Q: What is the target?

A: A DivIVA domain-containing protein from Mycobacteriaceae, possibly just one domain of it. The site combines helices and loops, with both hydrophobic and charged side chains.

Q: The target sequence is MDRRRIGDGRSAARTRSVRLRSQSMSEPSGGLTADAVRSATFSKPPLGKRGYDPKSVRDFLALTARRLEGRGHLCAADVRSIRFPKPPLGRRGYHDGEVDEYMVTVAAAIAALDGQ

The starting binder, a nanobody, is EVQLVESGGGLVQPGGSLRLSCAASGRTFSLFDMAWFRQAPGQEREFVAGISVTLGLTLYADSVRGRFTNSRDNSKNTLYLQMNSLRAEDTAVYYCAAARDIVFDREDYEPGMDYWGQGTLVTVSS

Structure prediction before any mutation:
């Protein structure tokens, strides 16, 4: 029953005064989140196209997610310069057009962090 | 299974340049992600620059971005760090490190590295 939280009077104190004011806006400005990046999915490319290697795309998105969490070293220039390889021969990866479009969103989000 | 040997450290004046080399031995150099770390006296080891093999991407700590260039020559099994516009704050022992898995996907730089060199000292002093 008695957690240190009720009897301590410390980190909870920050919640009771500051948190009330954070409720003034019902819908904060939407931005790309680490969770959204980790859950992103892409279609397969059209028949006859190989697309991008899924592992390479997922690894890059993991770096993106880490940066959105305030860690890591990814910057907007890195997003603009990334070139995804094709998947292994005989396999179809992620739709390159869909990935490219998503990278525009990623670049904008990372650039906003670089400006802070 | 992989041995890393740094070279190219030394004494250089502020504003000067230096190129570090990390020679790798072993059969699978081209499969490893590689990075440079540095440690100044009394400080924790910090990430400087890293190269992801899979992504072909080089990442830099903010403190060195624009001044340092990390590159890799697979035909010579060598990682290079070109350091320009050196400052006193760059004085440190520089370490080359390598990992079999993608290190940059992990929380902290250091715990993900499988192999480390012995270090090479860079002193920036007038």
């Amino acid at each position: 029953m008695d957690r240190r939280r009720i009897g301590d009077g410390r980190s909870a104190a920050r919640t009771r005064s500051v948190r009330l004011r954070s409720q003034s806006m019902s819908e904060p400005s939407g931005g790309l989140t680490a969770d959204a990046v980790r859950s992103a999915t892409f279609s397969k490319p059209p028949l006859g196209k190989r697309g991008y290697d899924p592992k390479s795309v997922r690894d890059f998105l993991a770096l993106t997610a880490r940066r959105l969490e305030g860690r890591g070293h990814l910057c907007a220039a890195d997003v603009r310069s990334i070139r995804f390889p094709k998947p292994p021969l005989g396999r179809r990866g992620y739709h390159d057009g869909e990935v490219d479009e998503y990278m525009v969103t990623v670049a904008a989000a990372i650039a906003a962090l670089d400006g802070q | 299974e992989v041995q890393l040997v740094e070279s190219g450290g030394g004494l250089v004046q502020p504003g000067g340049s230096l190129r570090l080399s990390c020679a790798a031995s072993g059969r699978t150099f081209s499969l490893f992600d590689m990075a440079w770390f540095r440690q100044a006296p009394g400080q924790e080891r910090e990430f400087v620059a890293g190269i992801s093999v899979t992504l072909g991407l080089t990442l830099y700590a903010d403190s060195v971005r624009g001044r340092f260039t990390n590159s890799r020559d697979n035909s010579k099994n060598t990682l290079y760090l070109q350091m320009n516009s050196l400052r006193a704050e760059d004085t440190a022992v520089y370490y080359c490190a390598a990992a079999r898995d993608i290190v940059f996907d992990r929380e902290d730089y250091e715990p993900g590295m499988d192999y480390w060199g012995q270090g090479t000292l860079v002193t920036v002093s007038s």

How should I read the results?

A: Every structure and outcome is a computational prediction, with nothing measured in a laboratory. Numbering is sequential along each chain. Substitutions are always in the binder, and each trial modifies the baseline, the best design so far.

Q: What does L55S/Y109R do?

A: L55, in CDR2, lies against target S56, D59, F60 and I82; Y109, in CDR3, hydrogen-bonds to target H73. The variant ranks far worse, with no reliable pose. Serine probably leaves a hydrophobic patch uncovered, though arginine may share the blame.

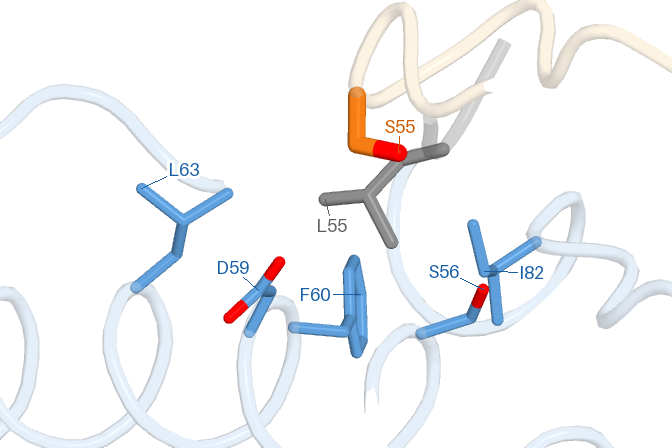
L55S near target S56, D59, F60 and I82, with the old side chain gray, the new orange and target residues blue. Here and below, any dashes link polar atoms that lie close in one sampled model; the description keeps to bonds found in a majority of the models.

Q: And T54S/F104W/R106S?

A: In CDR2, T54 touches target S56; in CDR3, F104 and R106 form backbone hydrogen bonds with target R66. This ranks better and becomes the baseline. Both bonds disappear, but S54 hydrogen-bonds to target S56 and D59, and L55 reaches target F84. Serine's smaller size may position its hydroxyl better, although no substitution is isolated.

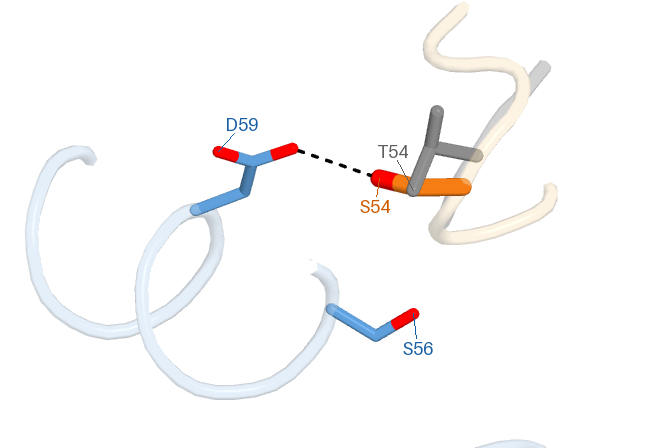
T54S beside target S56 and D59.

Q: What about L57F/R100K/I102E?

A: CDR2's L57 rests on target F60 and D78. In CDR3, R100 grazes target K55, while I102 contacts target D59, L63 and R66. The combination is computed to be highly unfavorable and cannot be placed confidently. Glutamate might be repelled by target D59.

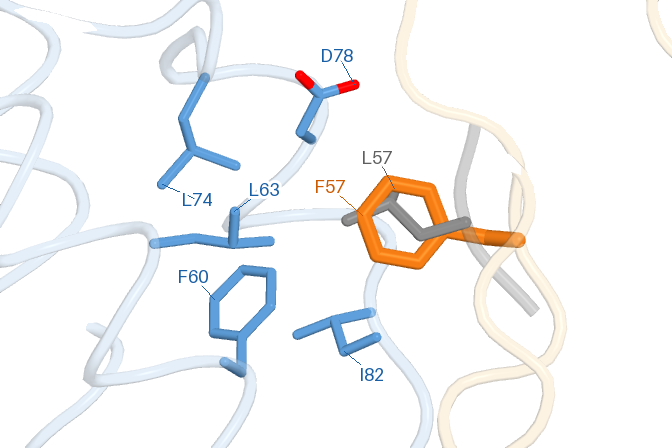
L57F among target F60, L63, L74, D78 and I82.

Q: How does I102Y/D105G fare?

A: Alongside I102, CDR3's D105 makes a salt bridge with target R66, hydrogen-bonds to target H73 and touches target L63 and G72. The pair is predicted to diminish binding. The pose shifts, Y102 bonds to target D59's backbone, and S54 loses its hydrogen bonds. Glycine may remove a charged anchor.

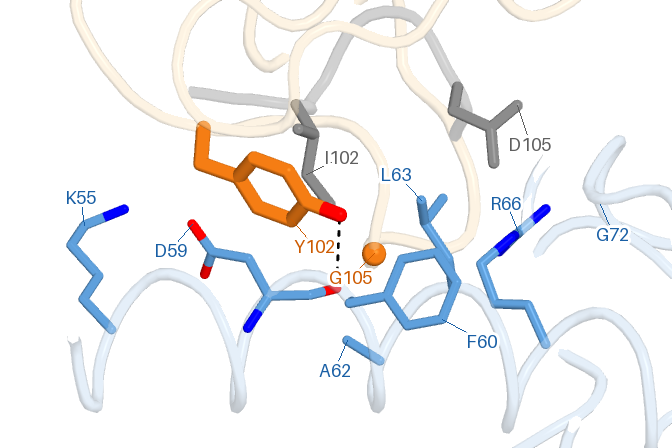
I102Y/D105G near target D59, L63 and R66.

Q: What happens with S52V/L57I?

A: In CDR2, S52 has no consistent contact, and L57 meets target F60 and D78. The result is expected to be a stronger binder and is carried forward. I57 settles against target I82, and V52 brushes target L63. W104 now covers target D59 and L63 in place of I102, and D101 pairs with target K55. The branched side chains may fit this hydrophobic surface better.

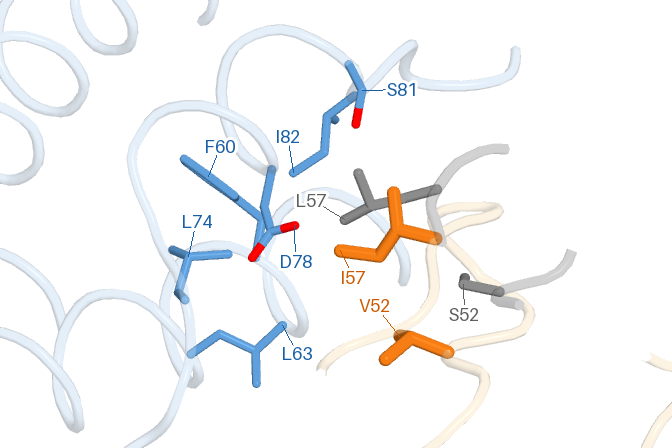
S52V/L57I near target F60, L63 and I82.

Q: And S54A/I57N?

A: S54 hydrogen-bonds to target S56 and D59, and I57 leans on target I82. This ranks far worse, leaving no dependable pose. Alanine lacks the hydroxyl and asparagine puts a polar group beside a hydrophobic one; either could be responsible.

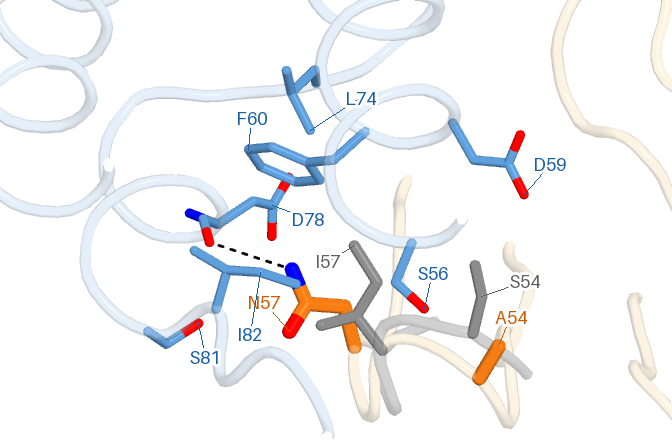
S54A/I57N near target S56, D59 and I82.

Q: What does S106I/Y109L do?

A: S106 skims target R66, while Y109 lies on target L63 and H73. The change is computed to be unfavorable. I106 gains a backbone hydrogen bond with target R66, but L109 holds no steady contact and D101's salt bridge goes. Leucine probably lacks the ring's reach.

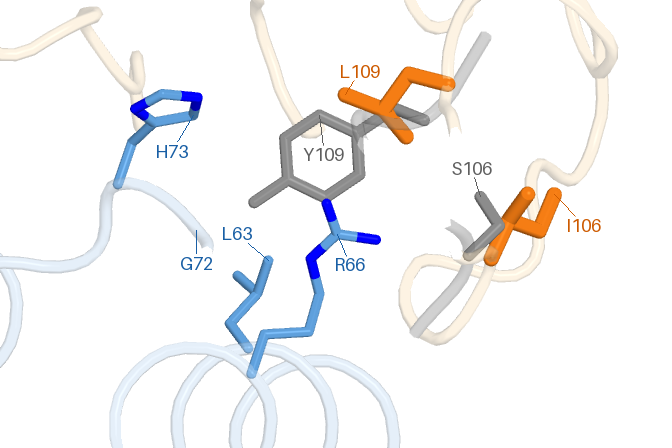
S106I/Y109L near target L63, R66 and H73.

Q: How about L59Y/E107R/Y109F?

A: CDR2's L59 sits against target L63 and L74, CDR3's E107 grazes target R66 and R71, and Y109 meets target L63 and H73. A much weaker binder is expected, and no convincing pose emerges. Crowding by tyrosine, repulsion between arginines and the hydroxyl lost at 109 are all possible causes.

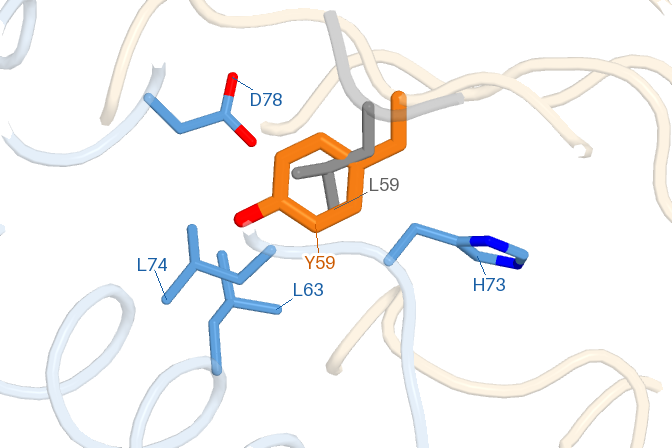
L59Y among target L63, H73, L74 and D78.

Q: And S54N/D101W?

A: S54 bonds to target S56 and D59, and CDR3's D101 forms a salt bridge with target K55. The variant ranks worse. N54 keeps only the bond to target D59, W101 just brushes target R4, and W104 and Y109 each lose a contact. Giving up these polar links and some packing plausibly explains it.

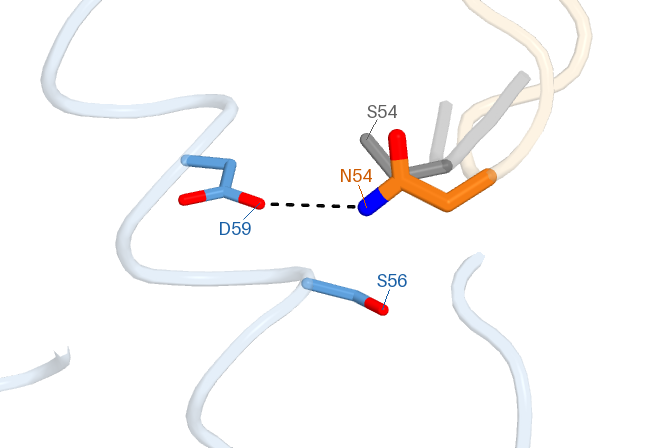
S54N beside target S56 and D59, with the old binder overlaid on the new pose.

Q: What comes of S54K/S106I?

A: Again S54 holds target S56 and D59, while S106 hardly reaches target R66. The pair is predicted to diminish binding sharply. K54 loses the hydrogen bonds and approaches target K55, probably causing repulsion. I106 makes no lasting contact, and L55 slips off target F84.

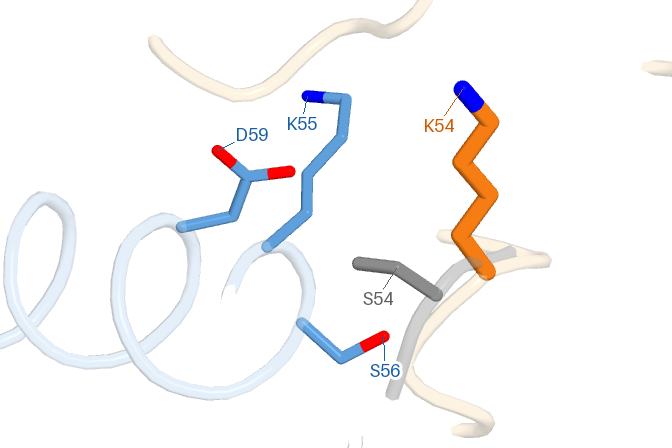
S54K beside target K55, S56 and D59.

Q: What about L59G/I102L?

A: L59 covers target L63 and L74, whereas I102 now has no regular contact. This is computed to be strongly unfavorable, with no trustworthy pose. The likelier cause is glycine leaving those two leucines bare.

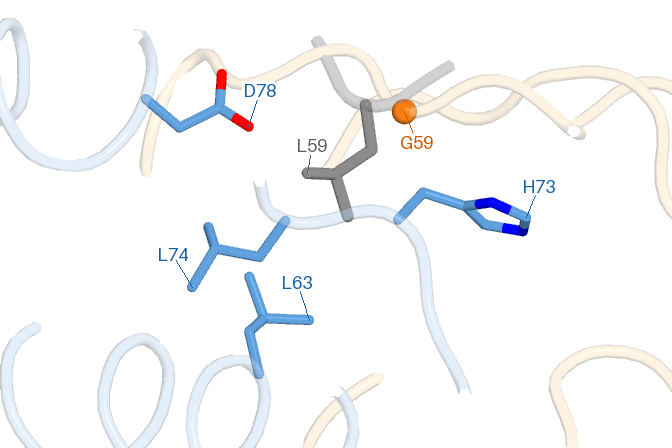
L59G among target L63, H73, L74 and D78.

Q: And I57F/S106A?

A: I57 rests on target I82, and S106 brushes target R66. A weaker binder is expected. A106 behaves much like serine, but F57 trades target I82 for target L63 and D78, and L59 loses target L63. The ring may be crowding its neighbor.

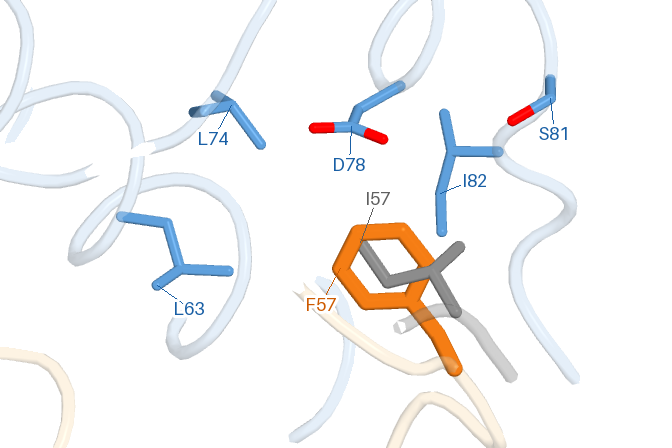
I57F among target L63, D78 and I82.

Q: How does L55Y/S106T fare?

A: L55 nestles among target S56, D59, F60, I82 and F84; S106 is marginal, near target R66. The variant ranks far worse and its placement is uncertain. Tyrosine may be too bulky here. Since the serine variant also fared poorly, a medium hydrophobic side chain seems preferred.

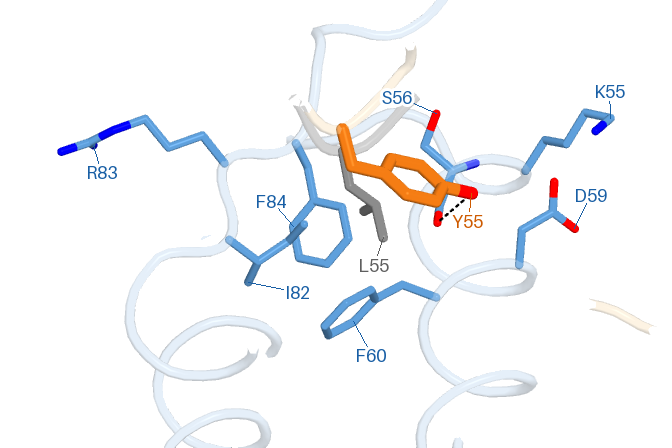
L55Y near target S56, D59, F60, I82 and F84.

Q: What does T58R/E107N do?

A: CDR2's T58 lightly touches target D78, as E107 does target R66 and R71. This is predicted to diminish binding greatly. The new residues make the same faint contacts, while W104 loses target D59 and Y109 loses target L63. The contacts do not explain so large a drop.

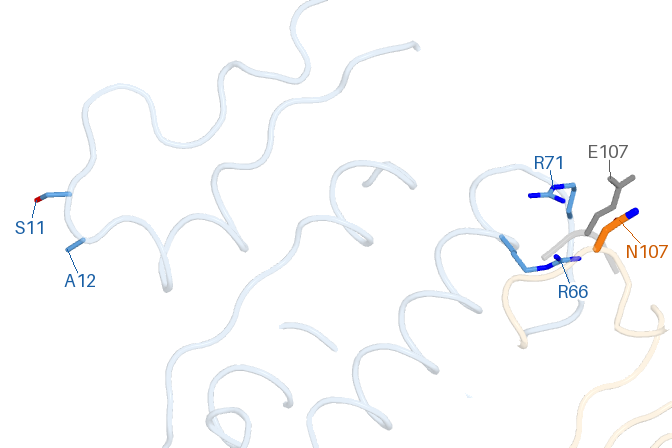
E107N near target R66 and R71.

Q: And I102S/E107A?

A: I102 has no stable partner, and E107 grazes target R66 and R71. The pair is predicted to boost binding and becomes the baseline. S102 hydrogen-bonds to target D59, A107 stays peripheral, and Y109 bonds to target H73's backbone. These bonds may outweigh the loss of D101's salt bridge and binder D33's approach to the like-charged target D59.

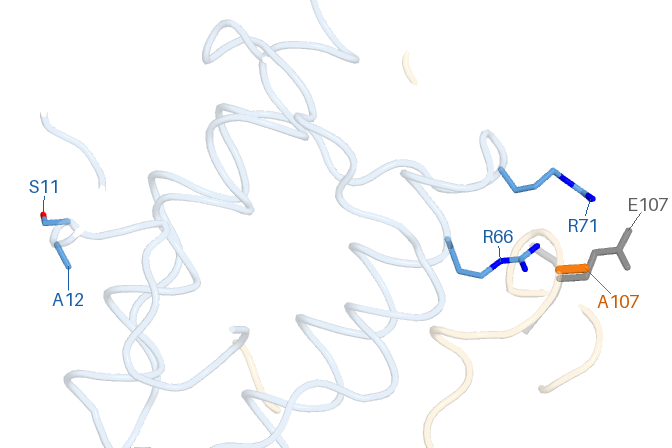
E107A near target R66 and R71.

Q: Which design is best overall?

A: The one carrying S52V/T54S/L57I/I102S/F104W/R106S/E107A. It ranks far better than the start, with a confidently predicted interface.

Its sequence is EVQLVESGGGLVQPGGSLRLSCAASGRTFSLFDMAWFRQAPGQEREFVAGIVVSLGITLYADSVRGRFTNSRDNSKNTLYLQMNSLRAEDTAVYYCAAARDSVWDSADYEPGMDYWGQGTLVTVSS

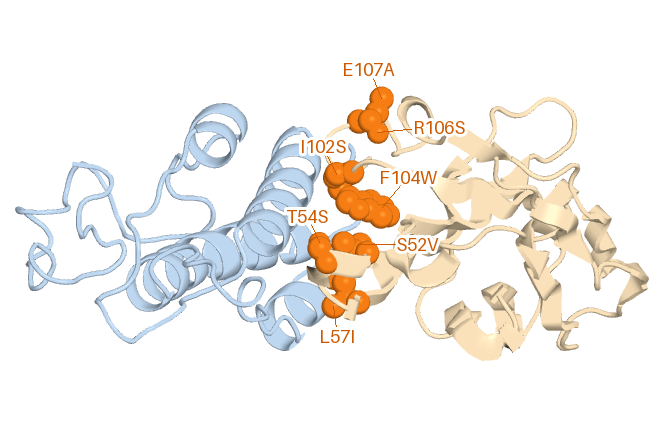
The final complex, with the target pale blue, the binder pale orange and side chains changed from the start as orange spheres.

Q: What does this target want from a binder?

A: The predictions favor medium-sized aliphatic side chains in CDR2: L55 against target F60, I82 and F84, I57 against target I82, and L59 against target L63 and L74. They also favor small hydroxyl-bearing residues, S54 and S102, bonding to target D59.

In CDR3, W104 covers target D59 and L63, Y109 offers a ring and a hydrogen bond to target H73, and D105 supplies a negative charge, finally paired with target R38. Framework F47 and R65 also hold target H73, and R65 forms a salt bridge with target D78.

Because substitutions came in groups, the cautions are inferences. The predictions disfavor aromatic rings or tiny or polar residues at binder positions 55, 57 and 59, lysine at 54 beside target K55, and removing the hydroxyl at 54, the acid at 105 or the tyrosine at 109.